A protein surface crowded with lysine and arginine poses a problem of recognition: its charges sit on long, flexible side chains, and its polar groups are already well served by water. The site studied here, on the mRNA interferase MazF, combined such residues with exposed backbone and a small nonpolar patch.

The target sequence was: MVDKAKVSKYPSVVYPCEVYMFRISRKETEGTEAMKTRPGIVISVEGLNKWNKRCIIVPATTKKAELAKIYPFEVKVIIEGKKGKAMIDQLKTYSLGRIIENSFLGKVSEKEFEEIQEKIMSACNLWECLKKRELA

The starting design, a helical minibinder of 81 residues, was: GTKEKIKEVFNKMTSKEIKTFLKENYLDLYYDFKEIQKNNPGKSLSEIIGIFVEEFLDDFTEEQLEQFLKEVEEFYKKQRQ

All structures and binding effects were computational predictions, and none was measured.

At the outset, the binder's third helix laid Leu27 and Tyr31 against the nonpolar patch, while its Asp28 and Asp32 hydrogen-bonded to target Thr37. Binder Glu35, Asp58 and Glu71 formed salt bridges with target Arg23, Lys36 and Lys64, respectively. Each mutant was made from, and compared with, the best design so far, called the working design.

The Asp28→His mutant was predicted to bind less tightly than the starting design. Asp28 had formed a salt bridge with target Lys63, which a largely neutral imidazole presumably could not replace. The mutant could not be placed reliably on the target.

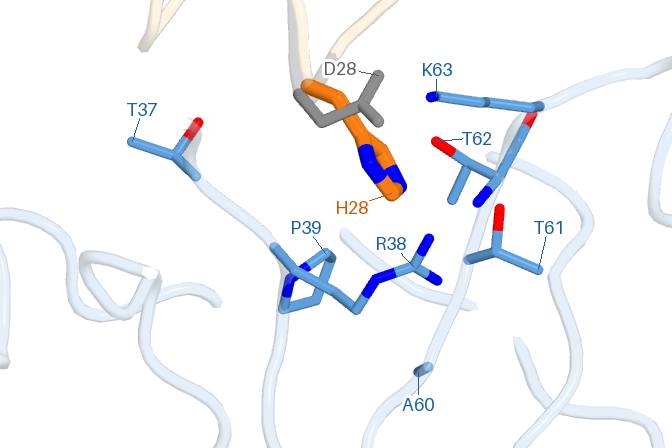
Asp28→His near target Thr37, Thr62 and Lys63, with the old side chain gray, the new one orange and target residues blue. Each close-up shows one of several predicted models, with close polar atoms joined by dashes; a bond that most other predictions lack is treated as absent in the text.

For Asn25→Asp + Glu71→Asp, the prediction was better binding, and this mutant became the working design. In helix 2, Asn25 had only grazed target Lys64, whereas Asp25 lay against it and made a backbone-to-backbone hydrogen bond. In helix 5, Asp71 kept the salt bridge to the same lysine. Binder Tyr26 also settled against target Lys63 and Lys64 and bonded to the backbone of Ala65. The pair apparently seated this segment more closely, though neither substitution could be credited alone.

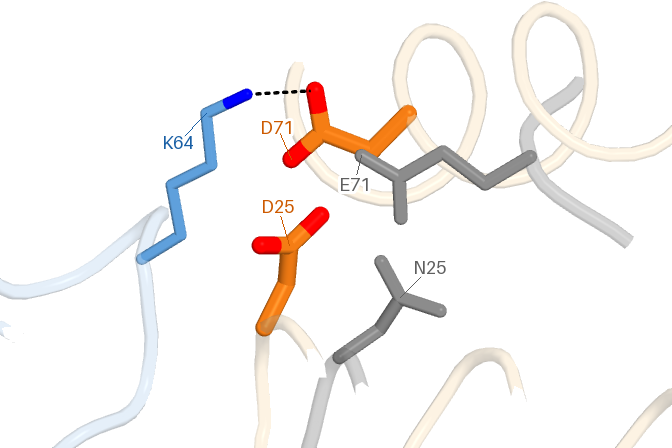
Asn25→Asp + Glu71→Asp around target Lys64.

Modelled binding moved sharply downward after Asp32→Tyr + Gln67→Leu. Asp32 had hydrogen-bonded to both backbone and side chain of target Thr37, and Gln67, in helix 5, had rested on target Ala65. No dependable complex emerged. A bulky phenol probably fitted the carboxylate's place poorly, although the leucine may have contributed.

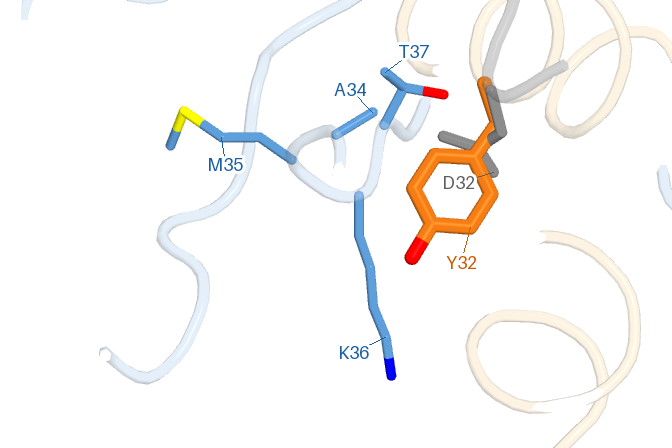
Asp32→Tyr beside target Met35, Lys36 and Thr37.

The computed effect of Tyr26→Thr + Tyr31→Ile was to reduce binding greatly. Tyr26, in a loop, had covered target residues Lys63 to Ala65, and Tyr31 had touched target Met21, Thr37, Ile100 and Ser103. The mutant's position was uncertain, but short, branched side chains seemed unlikely to span either surface.

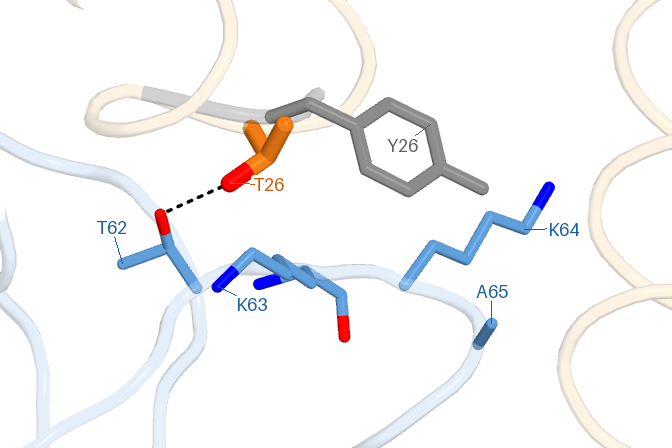
Tyr26→Thr alongside target residues Thr62 to Ala65.

For Glu24→Tyr + Leu27→Phe, predicted affinity declined steeply. Binder position 24, in helix 2, remained at the fringe of target Lys82. Phe27 kept the leucine's contacts with target Met21, Glu80 and Leu105 and added Lys82, but lost a backbone hydrogen bond to Thr62. The larger ring may have gained contact at the cost of backbone alignment.

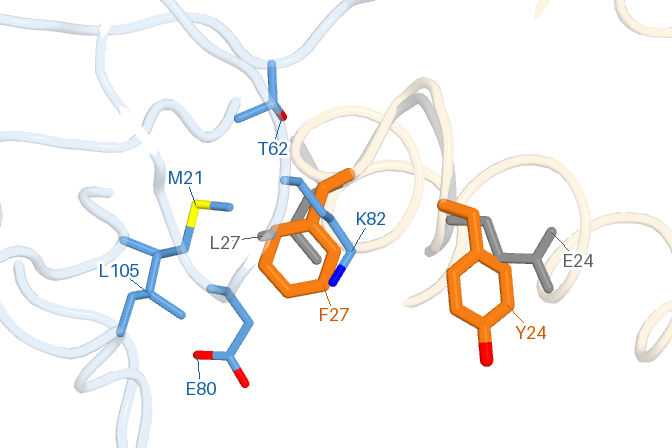
Glu24→Tyr + Leu27→Phe among target Met21, Thr62, Glu80, Lys82 and Leu105.

The Gln64→Arg mutant was expected to bind less tightly than the working design. From helix 5, the arginine retained contact with target Ala65 and added a salt bridge to Glu66. Elsewhere, binder Asp28 gained contact with target Met21 but lost its hydrogen bonds to Thr61 and Thr62. A peripheral ion pair apparently did not repay that central loss.

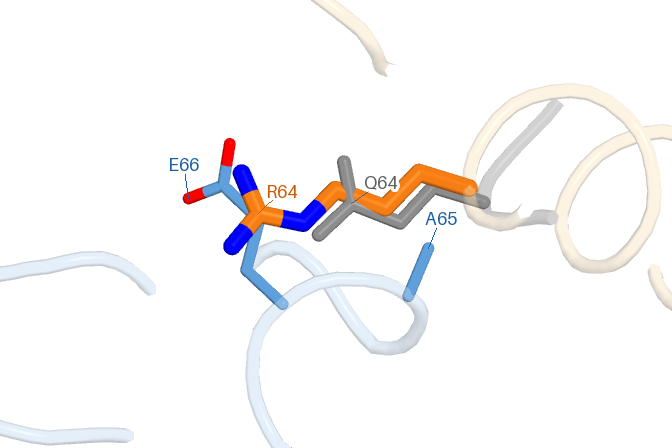
Gln64→Arg beside target Ala65 and Glu66.

With Asp25→His + Tyr26→Trp, the prediction was far worse binding. The original residues had hydrogen-bonded to the target backbone at Lys64 and Ala65, and their replacements yielded no trustworthy arrangement. Two enlarged neighbours may have crowded this close approach.

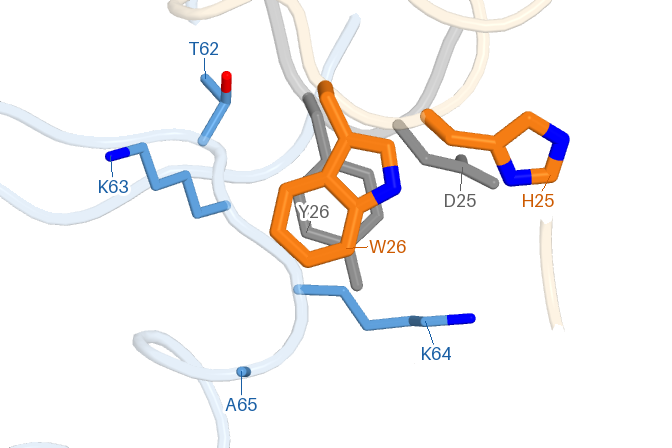
Asp25→His + Tyr26→Trp near target Lys63, Lys64 and Ala65.

According to the model, binding fell a long way after Asp25→Asn + Phe60→Glu. The loop residue Phe60 had leaned on target Lys63 and Glu66, and Glu60 instead paired with that lysine. Asn25 lost the backbone bond to target Lys64, and binder Tyr26 lost the contacts it had gained earlier. This reversal suggested that Asp25 helped seat the tyrosine, though removing the phenyl ring may also have been costly.

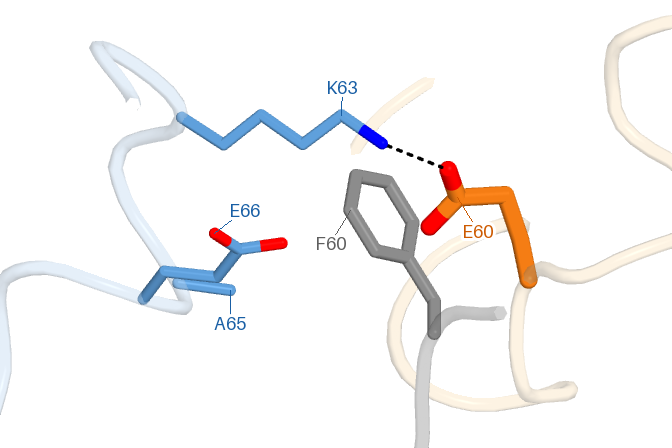
Phe60→Glu beside target Lys63, Ala65 and Glu66.

What Asp32→Glu + Phe60→Tyr did to predicted binding was reduce it. Glu32 preserved the hydrogen bonds to target Thr37, but Tyr60 scarcely reached target Lys63 and the binder shifted. Its Asp25 exchanged the backbone bond to target Lys64 for a salt bridge, and its Tyr26 lifted off target Lys63 and Lys64. Even an extra methylene or hydroxyl seemed able to disturb the fit.

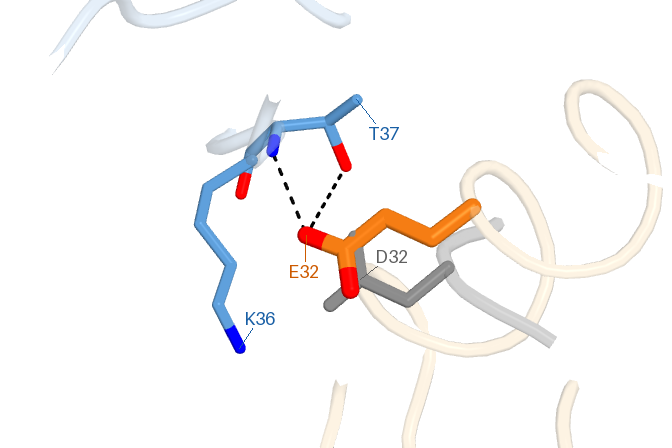
Asp32→Glu against target Lys36 and Thr37.

For Tyr26→Phe + Glu55→Asp, computed affinity dropped severely. Binder position 55, in helix 4, hardly met the target in either form. Phe26, lacking the hydroxyl to bond with the backbone of target Ala65, made no lasting contact, and binder Asp25, Leu27 and Asp28 lost hydrogen bonds too. The hydroxyl plausibly anchored the whole segment, although it was not tested alone.

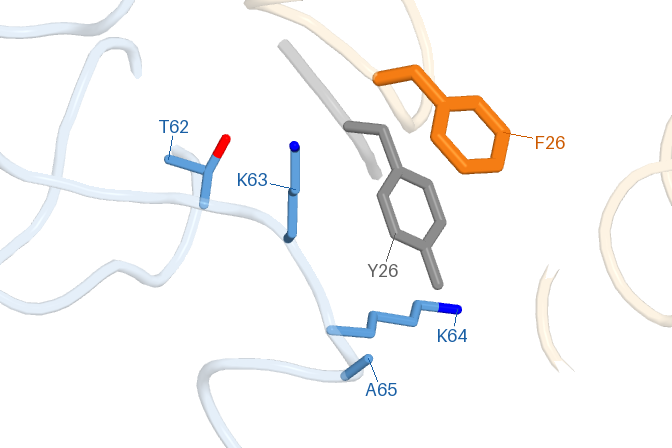
Tyr26→Phe alongside target residues Thr62 to Ala65.

The Lys23→Tyr mutant was predicted to bind more tightly, and it became the working design. In helix 2, Lys23 had merely brushed target Lys82. The tyrosine lay against that residue and hydrogen-bonded to target Glu80, although binder Asp28 lost its bond to target Thr61. A neutral ring probably suited the lysine's hydrocarbon stem better than another cation did.

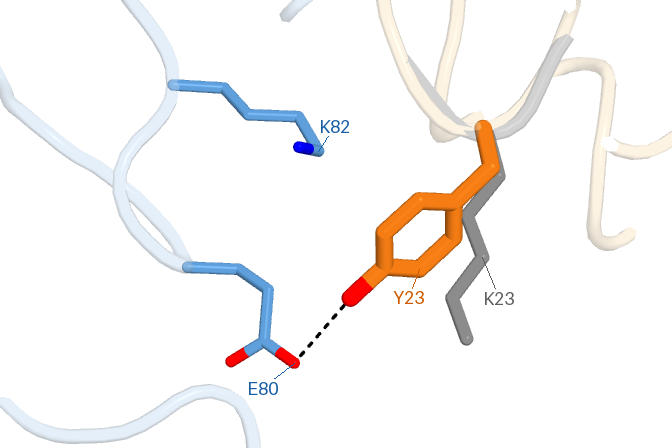
Lys23→Tyr beside target Glu80 and Lys82.

The forecast for Leu27→Gly + Asp28→Trp was much weaker binding. Leu27 had touched target Met21, Glu80, Lys82 and Leu105, while Asp28 had nestled against target Pro39 and Lys63 and bonded to Thr62. No credible placement was found. Glycine tends to destabilize helices, and an indole probably overfilled the polar recess.

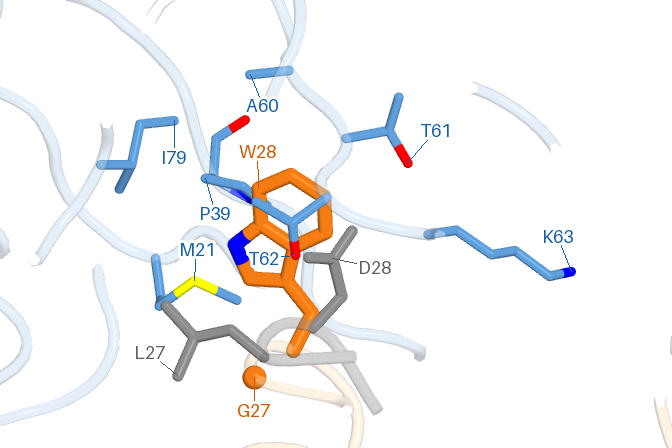
Leu27→Gly + Asp28→Trp among target Met21, Pro39, Thr62 and Lys63.

Modelled binding moved steeply downward after Tyr23→Arg + Asp58→Glu. Arg23 formed a salt bridge with target Glu80 but gave up the contact with Lys82. The loop residue Asp58 had bridged target Arg26 and Lys36, whereas Glu58 held only the arginine. Binder Asp28 also traded a bond to the backbone of target Thr62 for an ion pair with Lys63. The new salt bridges apparently did not offset these losses.

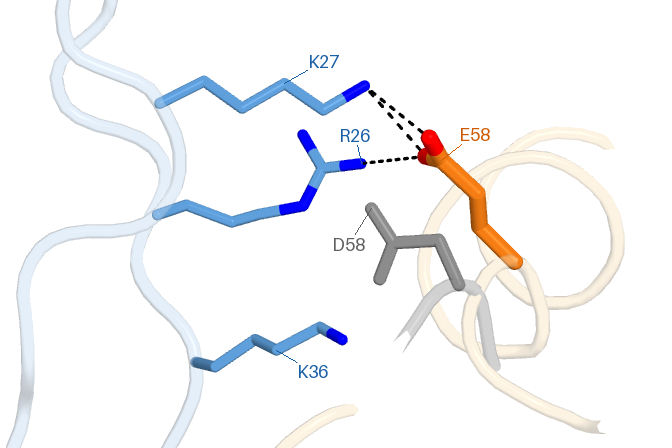
Asp58→Glu near target Arg26, Lys27 and Lys36.

The predicted effect of Asp28→Lys was a large reduction in binding. Asp28 had hydrogen-bonded to the backbone and hydroxyl of target Thr62, and the mutant had no well-defined bound position. A long cation cannot accept such bonds and was probably repelled by target Lys63.

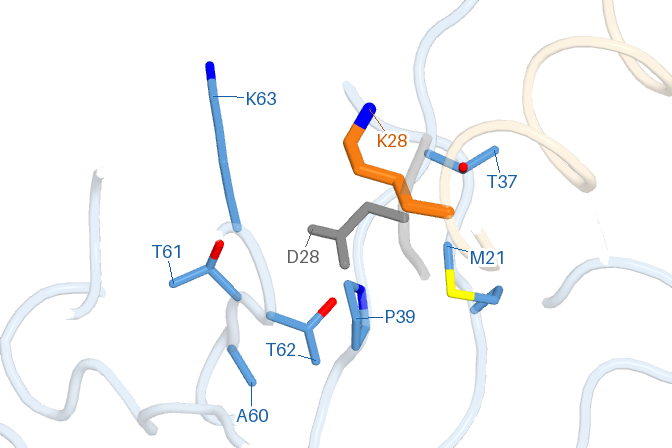
Asp28→Lys among target Thr37, Pro39, Thr62 and Lys63.

For Asp25→Asn + Phe56→Leu, expected affinity declined greatly. Asp25 had held target Lys64, and Phe56, in helix 4, had rested on target Lys36. Without a reliable structure the damage could not be apportioned, though both mutants that restored Asn25 fared badly.

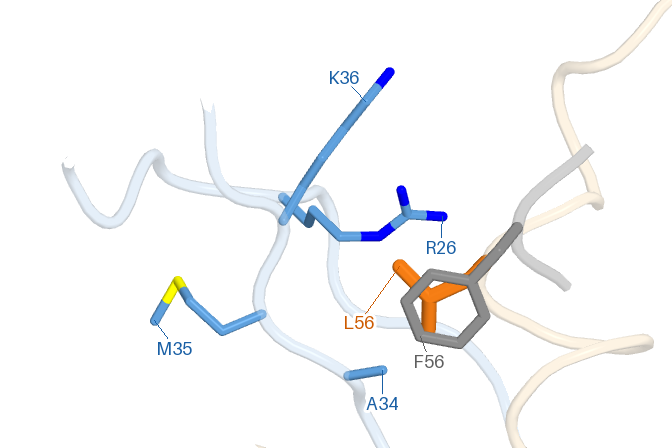
Phe56→Leu near target Arg26, Met35 and Lys36.

The Ser15→Glu mutant was predicted to bind about as well as the working design, which stayed unchanged. Neither residue at this helix 2 position made persistent contact with the target.

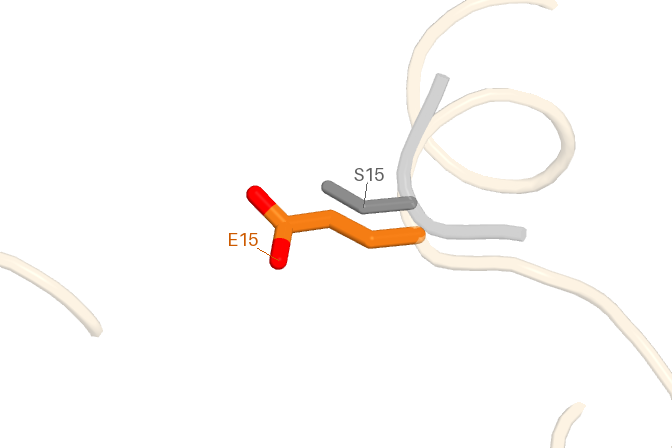
Ser15→Glu, with no target residue close enough to be drawn.

For Ser15→Glu + Tyr31→Trp, the prediction was better binding, and both substitutions entered the working design. Glu15 again made no steady contact and had been neutral alone, so the gain most likely came from Trp31. The indole met the same target residues as the tyrosine, Met21, Thr37, Ile100 and Ser103, perhaps covering them more fully. Binder Asp28 regained its bond to target Thr61, while binder Leu27 drew away from target Leu105.

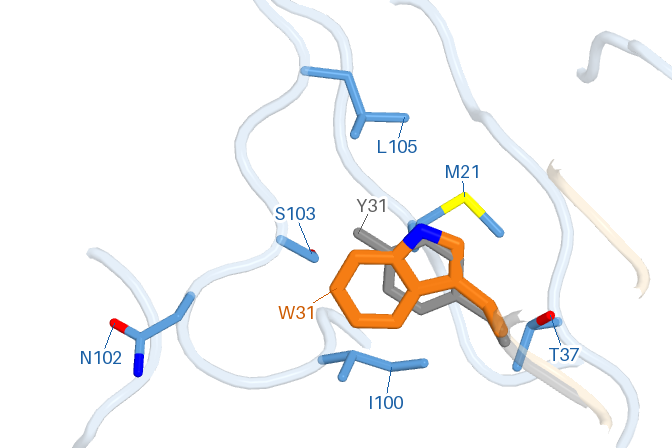
Tyr31→Trp against target Met21, Thr37, Ile100 and Ser103.

In the model, binding fell sharply after Tyr23→Ile + Leu27→Glu. Ile23 made a backbone hydrogen bond to target Lys82 but lost the tyrosine's packing and its bond to target Glu80. Leu27 had by then touched the target only lightly, and Glu27 paired with target Lys82 while bringing its charge close to Glu80. Repulsion and the missing ring may both have mattered.

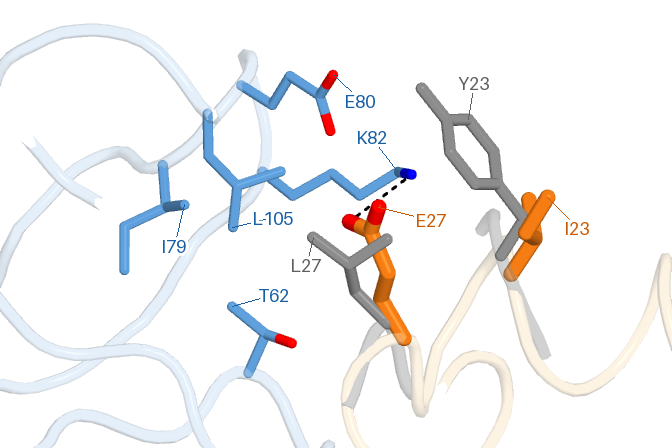
Tyr23→Ile + Leu27→Glu near target Glu80 and Lys82.

The best design overall thus carried Ser15→Glu + Lys23→Tyr + Asn25→Asp + Tyr31→Trp + Glu71→Asp. It was predicted to bind far better than the starting design, with a confidently modelled interface.

Its sequence was: GTKEKIKEVFNKMTEKEIKTFLYEDYLDLYWDFKEIQKNNPGKSLSEIIGIFVEEFLDDFTEEQLEQFLKDVEEFYKKQRQ

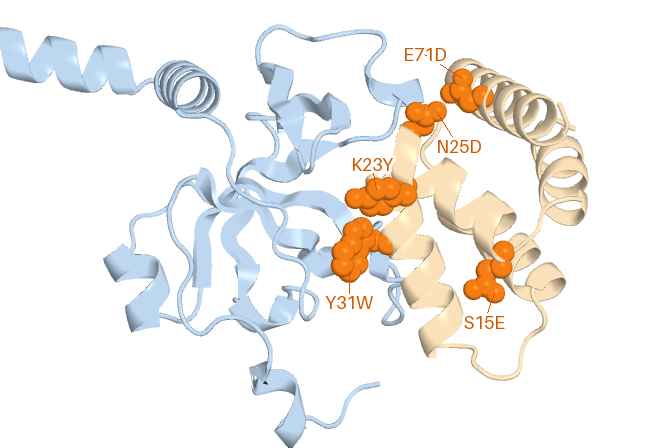
The final complex, with the target pale blue, the binder pale orange and side chains that differ from the start as orange spheres.

The predictions favored a binder centred on short carboxylates: Asp28, bonded to target Thr61 and Thr62, and Asp32, bonded to target Thr37. Around these they favored aromatic side chains, with binder Trp31 over target Met21 and Ile100, binder Tyr23 against target Glu80 and Lys82, and binder Tyr26 reaching the backbone of target Ala65. Binder Asp25 and Asp71 together engaged target Lys64. At the rim, binder Glu35, Asp58 and Asp59 met the target's positive charges, and binder Phe56 and Phe60 lay along its lysines, though none of these was tested singly.

The predictions disfavored bulky or positive residues at binder position 28. On the less certain evidence of paired substitutions, they also disfavored lengthening the aspartates at 32 and 58, replacing Asp25 or Leu27, and removing the aromatic rings or the Tyr26 hydroxyl. Despite the target's abundant charge, a new salt bridge was repeatedly a poor exchange for close packing and hydrogen bonds to its backbone.